Fitting a nanobody to a MerR-type helical domain

A protein surface that mixes charged and greasy side chains poses a chemical problem. A binder has to cover the hydrophobic groups while leaving each nearby charge either a partner or access to water. Here that surface is a largely helical site on a bacterial HTH merR-type domain-containing protein, and the binder is a nanobody. All structures and binding outcomes below are computer predictions, not measurements.

Target: MHVQNYTPGEILEKVGKGLNRDKLAYFVREGYLQPQKVQRGGQVYKYYLESDLWILDRAMMYMEKYQTRPRAAFERARQEFQQTELKLE

Starting nanobody: EVQLQASGGGLVQAGGSLRLSCAASRSNFIPYLPGWYRQAPGKQRELVASILASGGTDYPDSVKGRFAISRDNAENTVYLQMNSLKPEDTAVYYCNTRVSPNLQFWGQGTQVTVSS

Residues are numbered sequentially along each chain, not by an antibody scheme. Each design mutates the parent, meaning the best nanobody so far.

1. What does L33G/S100T/P101S do to the starting nanobody? L33 in CDR1 grazes target E50. In CDR3, S100 brushes target W54, T84 and E85, while P101 rests against E50, S51 and F81. Result: Predicted affinity falls, and no reliable pose emerges. Losing the proline may loosen CDR3, though any of the mutations could be responsible.

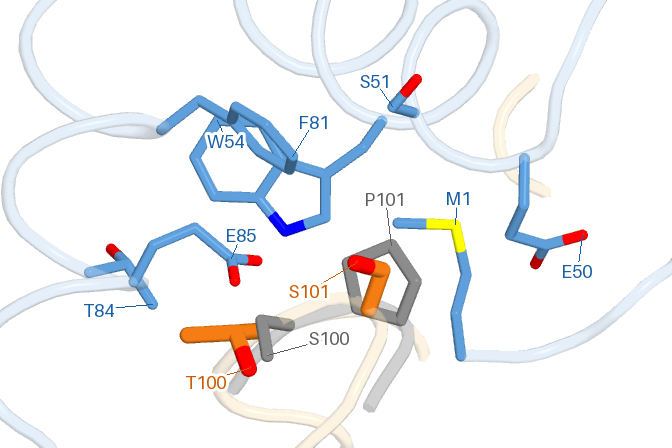
P101S and S100T laid onto the parent's pose near target E50, W54 and F81, with old side chains gray, new ones orange and target residues blue. Here and below, any dashes link polar atoms that lie close in one sampled model; the text follows the consensus of the predictions, so the two can differ.

2. How does A53S/S100L/N102R fare? The backbone of A53 in CDR2 hydrogen-bonds to target D57, S100 makes only glancing contact, and N102 has no steady partner. Result: The combination is expected to enhance affinity and becomes the parent. L100 lies against target F81, T84, E85 and L88, R102 reaches V3, and S53 adds a hydrogen bond to D57 and contact with M61. Leucine covering a greasy patch is a plausible reason, but its share is not isolated.

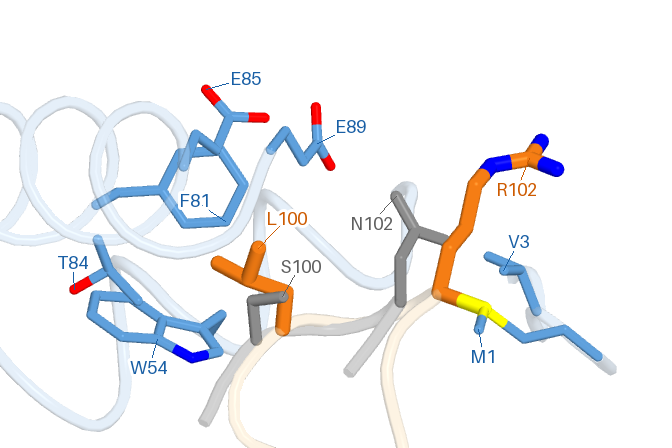
S100L and N102R with target V3, F81, T84 and E85.

3. What happens with Y32L/R98T? Y32 in CDR1 lies across target E50, L53 and W54, and R98 in CDR3 forms a salt bridge with E50. Result: This is expected to be a weaker binder. L32 keeps the same neighbors, but T98 hardly reaches E50, and binder I30 loses its backbone hydrogen bond to target R58. Both the missing charge pair and the shifted CDR1 may contribute.

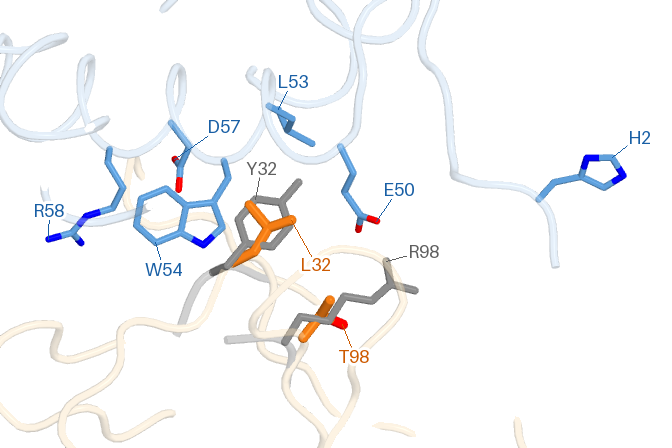
Y32L and R98T with target E50, L53 and W54.

4. Can the loops take on charges through G56D/P101R? G56 in CDR2 skims target K14 and V15, while P101 nestles among V3, E50, S51 and F81. Result: Predicted affinity falls sharply, with no dependable placement of the nanobody. Glycine and proline both shape backbones, so either replacement might distort a loop, whatever charges lie nearby.

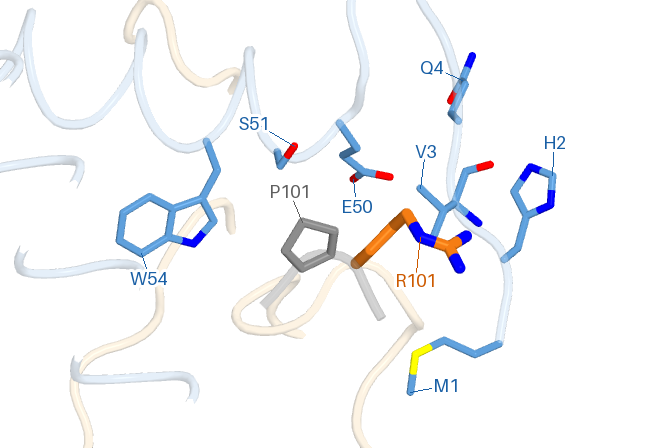
P101R laid onto the parent's pose near target V3, E50 and S51.

5. What about S50V/V99G? S50 in CDR2 only brushes target K14. V99 in CDR3 touches target L88 and makes a backbone hydrogen bond to W54. Result: The pair is expected to reduce affinity greatly, and the pose becomes uncertain. Glycine could still form that bond, but its flexibility may leave the backbone poorly positioned.

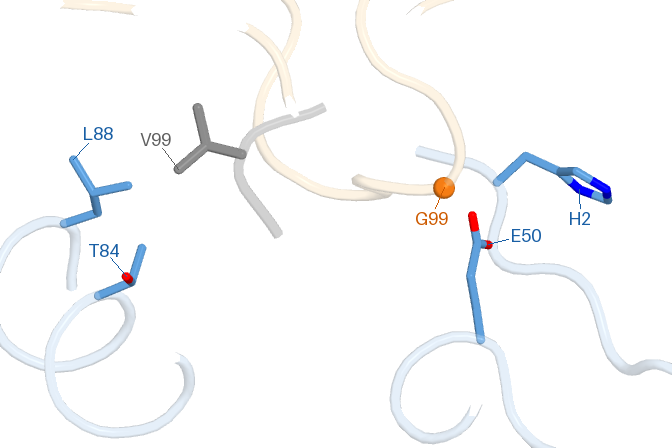
V99G laid onto the parent's pose near target T84 and L88.

6. How does the interface respond to Y32I/G56E? The mutations replace the ring beside target E50, L53 and W54 and the glycine at the edge of K14 and V15. Result: A much weaker binder is expected, with no convincing complex. Isoleucine may be a poor stand-in for a flat ring, or glutamate may strain CDR2.

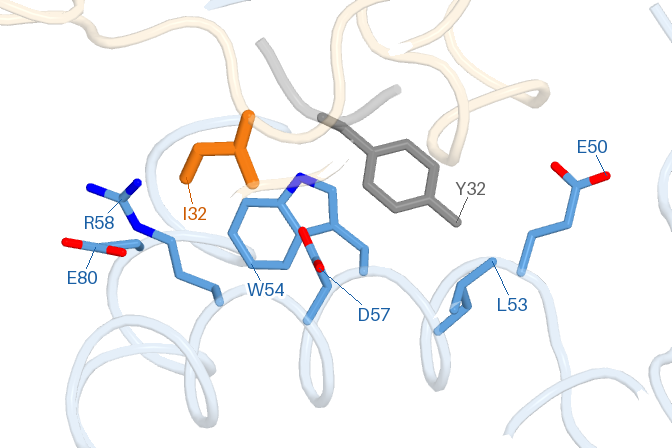
Y32I with target E50, L53 and W54.

7. What comes of I30T/L100I? I30 in CDR1 leans on target R58 and M61, with a backbone hydrogen bond to R58. L100 covers target F81, T84, E85 and L88. Result: Predicted affinity is essentially unchanged, so the parent stays. T30 gives up M61 but holds R58, and I100 meets the same residues as leucine. The patch seems to accept either branched hydrocarbon.

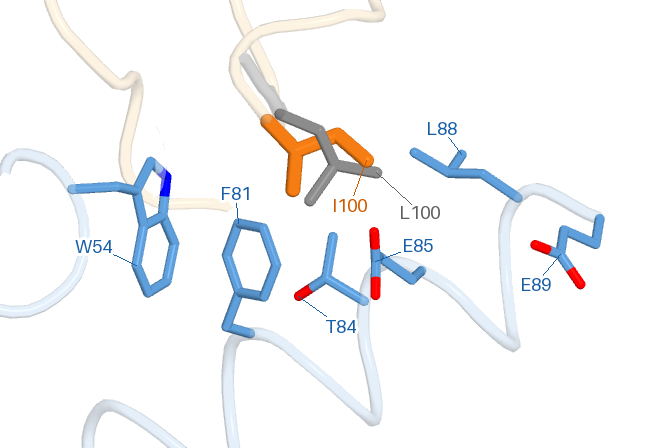
L100I with target F81, T84, E85 and L88.

8. Is there room for S54R/P101L? S54 in CDR2 hydrogen-bonds to target D57 through both backbone and side chain, and P101 sits among V3, E50, S51 and F81. Result: Predicted affinity drops steeply, and no trustworthy pose remains. Arginine could pair with aspartate in principle, but it may be too long for a spot that serine reaches. The lost proline is also a suspect.

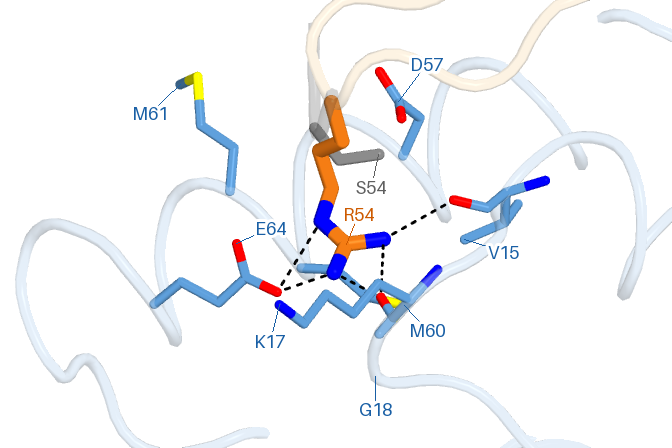
S54R with target D57, M60, M61 and E64.

9. How do the aromatic rings of S53Y/D58W suit CDR2? S53 hydrogen-bonds to target D57 and touches M61, while binder D58 forms a salt bridge with target K14. Result: They are expected to reduce affinity severely, leaving the binding mode unresolved. Tryptophan cannot supply the negative charge, and tyrosine may crowd the target helix.

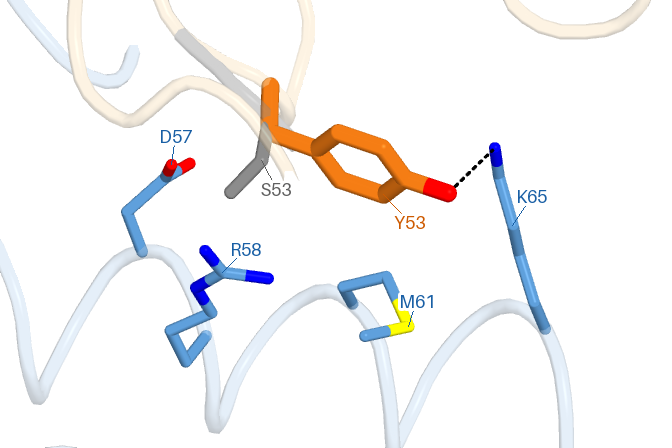
S53Y with target D57, R58 and M61.

10. What does I30T/L33F do in CDR1? I30 contacts target R58 and M61, and L33 now rests against target K14. Result: The design is expected to bind far more weakly and cannot be placed with confidence. Since I30T was tolerated in design 7, suspicion falls mainly on the bulkier F33.

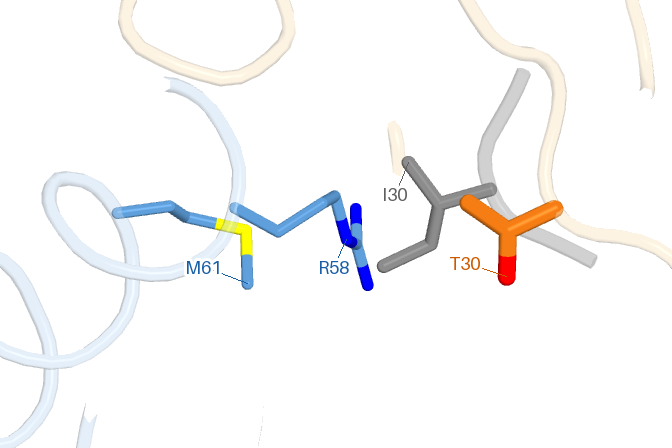
I30T with target R58 and M61.

11. Where does L52I/S53R/L103I lead? L52 in CDR2 lies against target K14, V15 and D57, S53 bonds to D57, and L103 in CDR3 touches target L88. Result: Predicted affinity declines. I103 keeps its contact, but I52 trades K14 and V15 for target L53. R53 loses the bonds to D57 and approaches target K65, so poorer anchoring and charge repulsion are plausible costs.

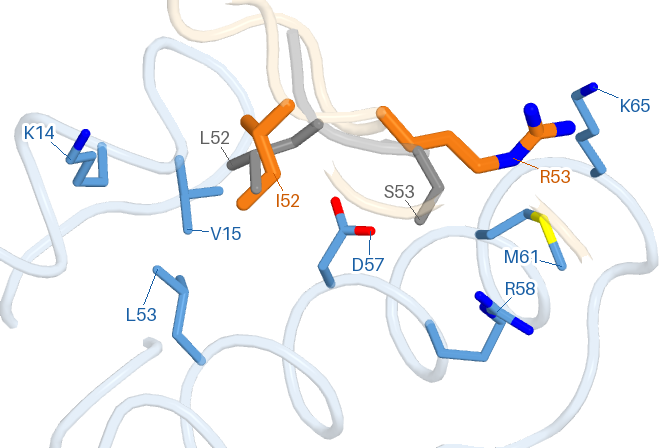
S53R and L52I with target K14, V15, D57 and K65.

12. What if G56P/P101I adds one proline and removes another? G56 borders target K14 and V15, and P101 contacts V3, E50, S51 and F81. Result: A large loss of affinity is predicted, without a credible pose. Isoleucine preserves the hydrophobicity at 101 but not the ring, and proline restricts the backbone at 56, so loop shape may be the issue.

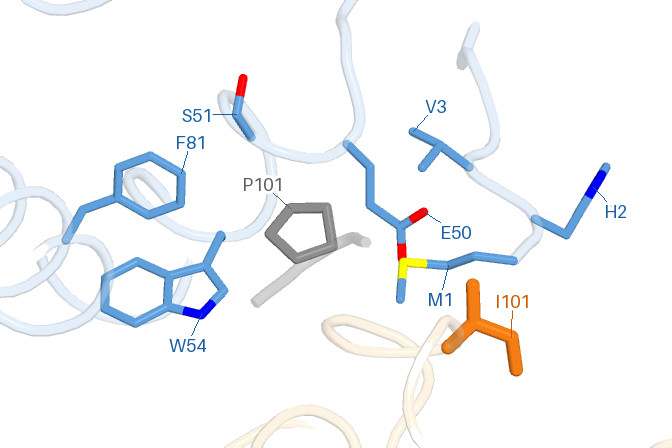
P101I laid onto the parent's pose near target V3, E50, S51 and F81.

13. How does G56K/L100Y compare with the parent? G56 lies just beside target K14 and V15, and L100 covers the patch around F81 and L88. Result: Predicted affinity is far lower, and the docking is unreliable. Lysine would bring a positive charge near target K14, while tyrosine may not fit where leucine does.

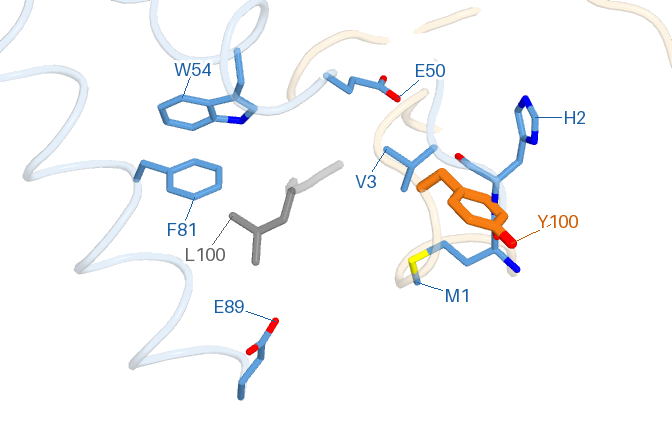
L100Y laid onto the parent's pose near target V3, W54 and F81.

14. What follows from the smaller side chains of Y32L/L100S? Y32 meets target E50, L53 and W54, and L100 meets F81, T84, E85 and L88. Result: The model expects a much weaker binder and settles on no firm pose. Trimming both residues probably removes too much hydrophobic contact.

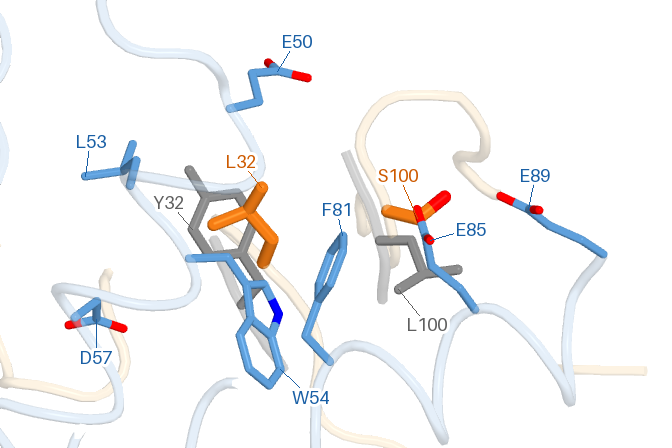
Y32L and L100S with target L53, W54, F81 and E85.

15. And the serines of G56S/L100S? Y32 stays this time, while the glycine near target K14 and the leucine against F81 and L88 change. Result: Predicted affinity plunges, again with no secure pose. The starting nanobody docked with S100, so even a small side chain at 56 may add to the damage.

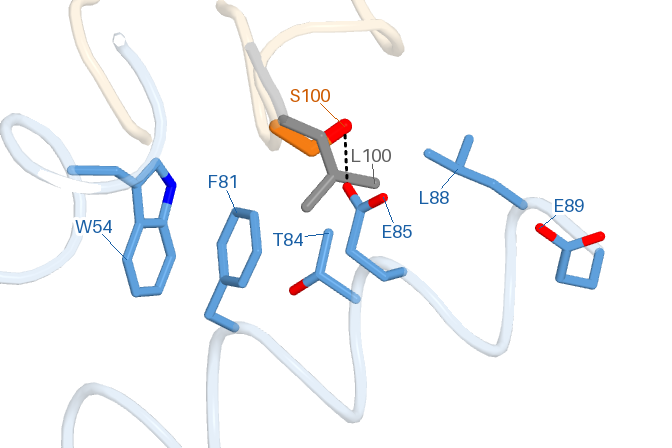
L100S with target F81, T84, E85 and L88.

16. What is the effect of S53A/Q104E? The S53 side chain hydrogen-bonds to target D57 and touches M61, while Q104 in CDR3 grazes target M1. Result: Predicted affinity rises, and this becomes the parent. A53 keeps only the backbone bond to D57, E104 has no steady partner, and binder P101 gains contact with target W54. These contacts do not readily explain the gain, but they suggest the serine hydroxyl is dispensable.

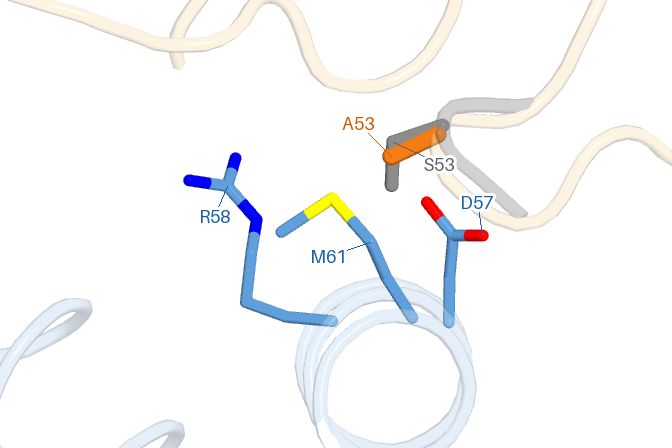
S53A with target D57, R58 and M61.

17. Does N28D/A53R change the picture? N28 in CDR1 lightly touches target K87, and A53 holds D57 through its backbone. Result: The mutations are expected to reduce affinity. D28 stays peripheral, while R53 forms a salt bridge with target D57, hydrogen-bonds to the W54 backbone and lies against R58 and M61. However, it brings like charges together at target R58, and binder I30 loses its hold on that residue. The new contacts apparently do not repay the disruption.

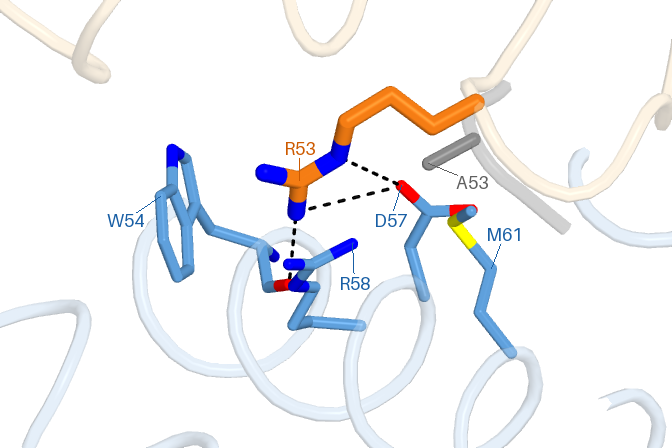
A53R with target W54, D57, R58 and M61.

18. How does P31Q/S54H/R102N play out? P31 in CDR1 skims target R58, S54 bonds to D57 and touches M60, and R102 rests against M1 and V3. Result: Predicted affinity falls a long way, and no well-defined complex appears. Histidine may be too bulky beside target D57, though the other mutations cloud the cause.

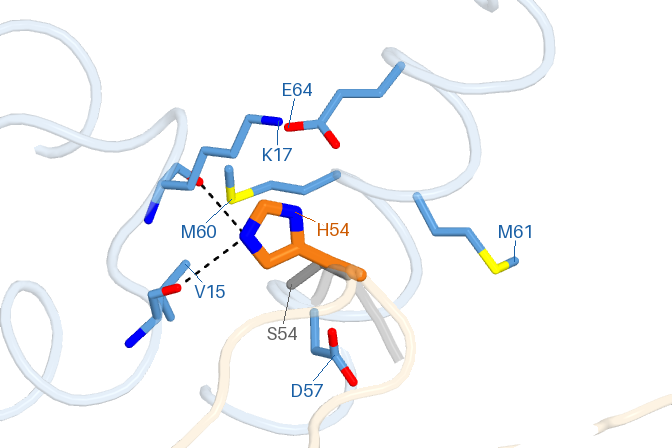
S54H with target D57, M60 and M61.

19. What do the conservative swaps Y32F/V99I bring? In this parent, Y32 hydrogen-bonds to target E50 and lies against E50, L53 and W54, while the V99 backbone bonds to W54. Result: This is expected to be a stronger binder, and it replaces the parent. F32 lets go of target E50 but keeps L53 and W54, and I99 retains the backbone bond. The ring seems to matter more than its hydroxyl, although the contacts do not show which mutation helps.

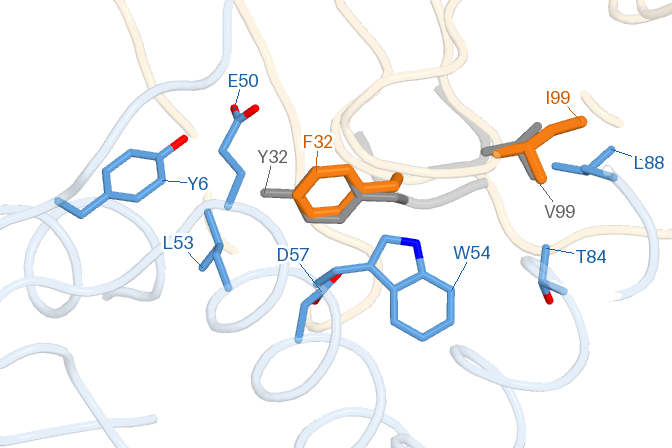
Y32F and V99I with target E50, L53, W54 and L88.

Design 19 is the best overall, carrying Y32F/V99I/S100L/N102R/Q104E. Its predicted affinity is far above that of the starting nanobody, though the modelled interface is only moderately confident.

Final nanobody: EVQLQASGGGLVQAGGSLRLSCAASRSNFIPFLPGWYRQAPGKQRELVASILASGGTDYPDSVKGRFAISRDNAENTVYLQMNSLKPEDTAVYYCNTRILPRLEFWGQGTQVTVSS

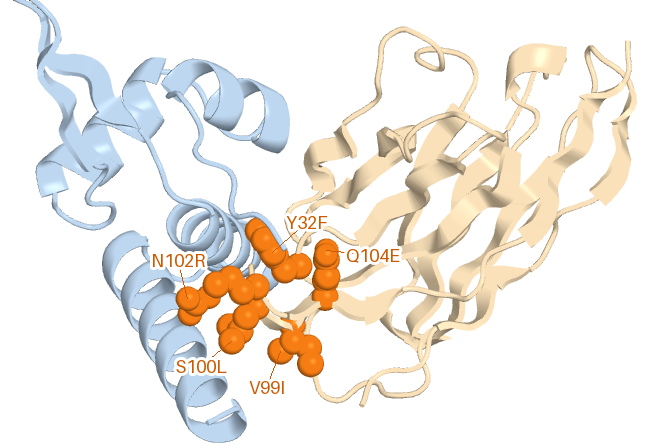
The final complex, with the target pale blue, the binder pale orange and side chains that differ from the start as orange spheres.

So what does this target want? The predictions favor hydrophobic cover on its helices: an aromatic ring at binder position 32, preferably phenylalanine, against target L53 and W54, and leucine or isoleucine at 100 against F81, T84, E85 and L88. Binder L52 covers target K14 and V15, L103 meets L88, and R102 reaches M1 and V3.

Polar anchors complete the modelled interface. Small residues at binder 53 and 54, alanine and serine, hold target D57. Binder D58 pairs with target K14, and binder R98 with target E50. The backbones of binder I30 and I99 bond to target R58 and W54, respectively.

The predictions also favor keeping binder G56 and P101, since every design replacing either does worse. They argue against bulky or positive side chains at 53 and 54, aliphatic ones at 32, and serine or tyrosine at 100. Because every design combines mutations, these preferences remain inferences about individual positions.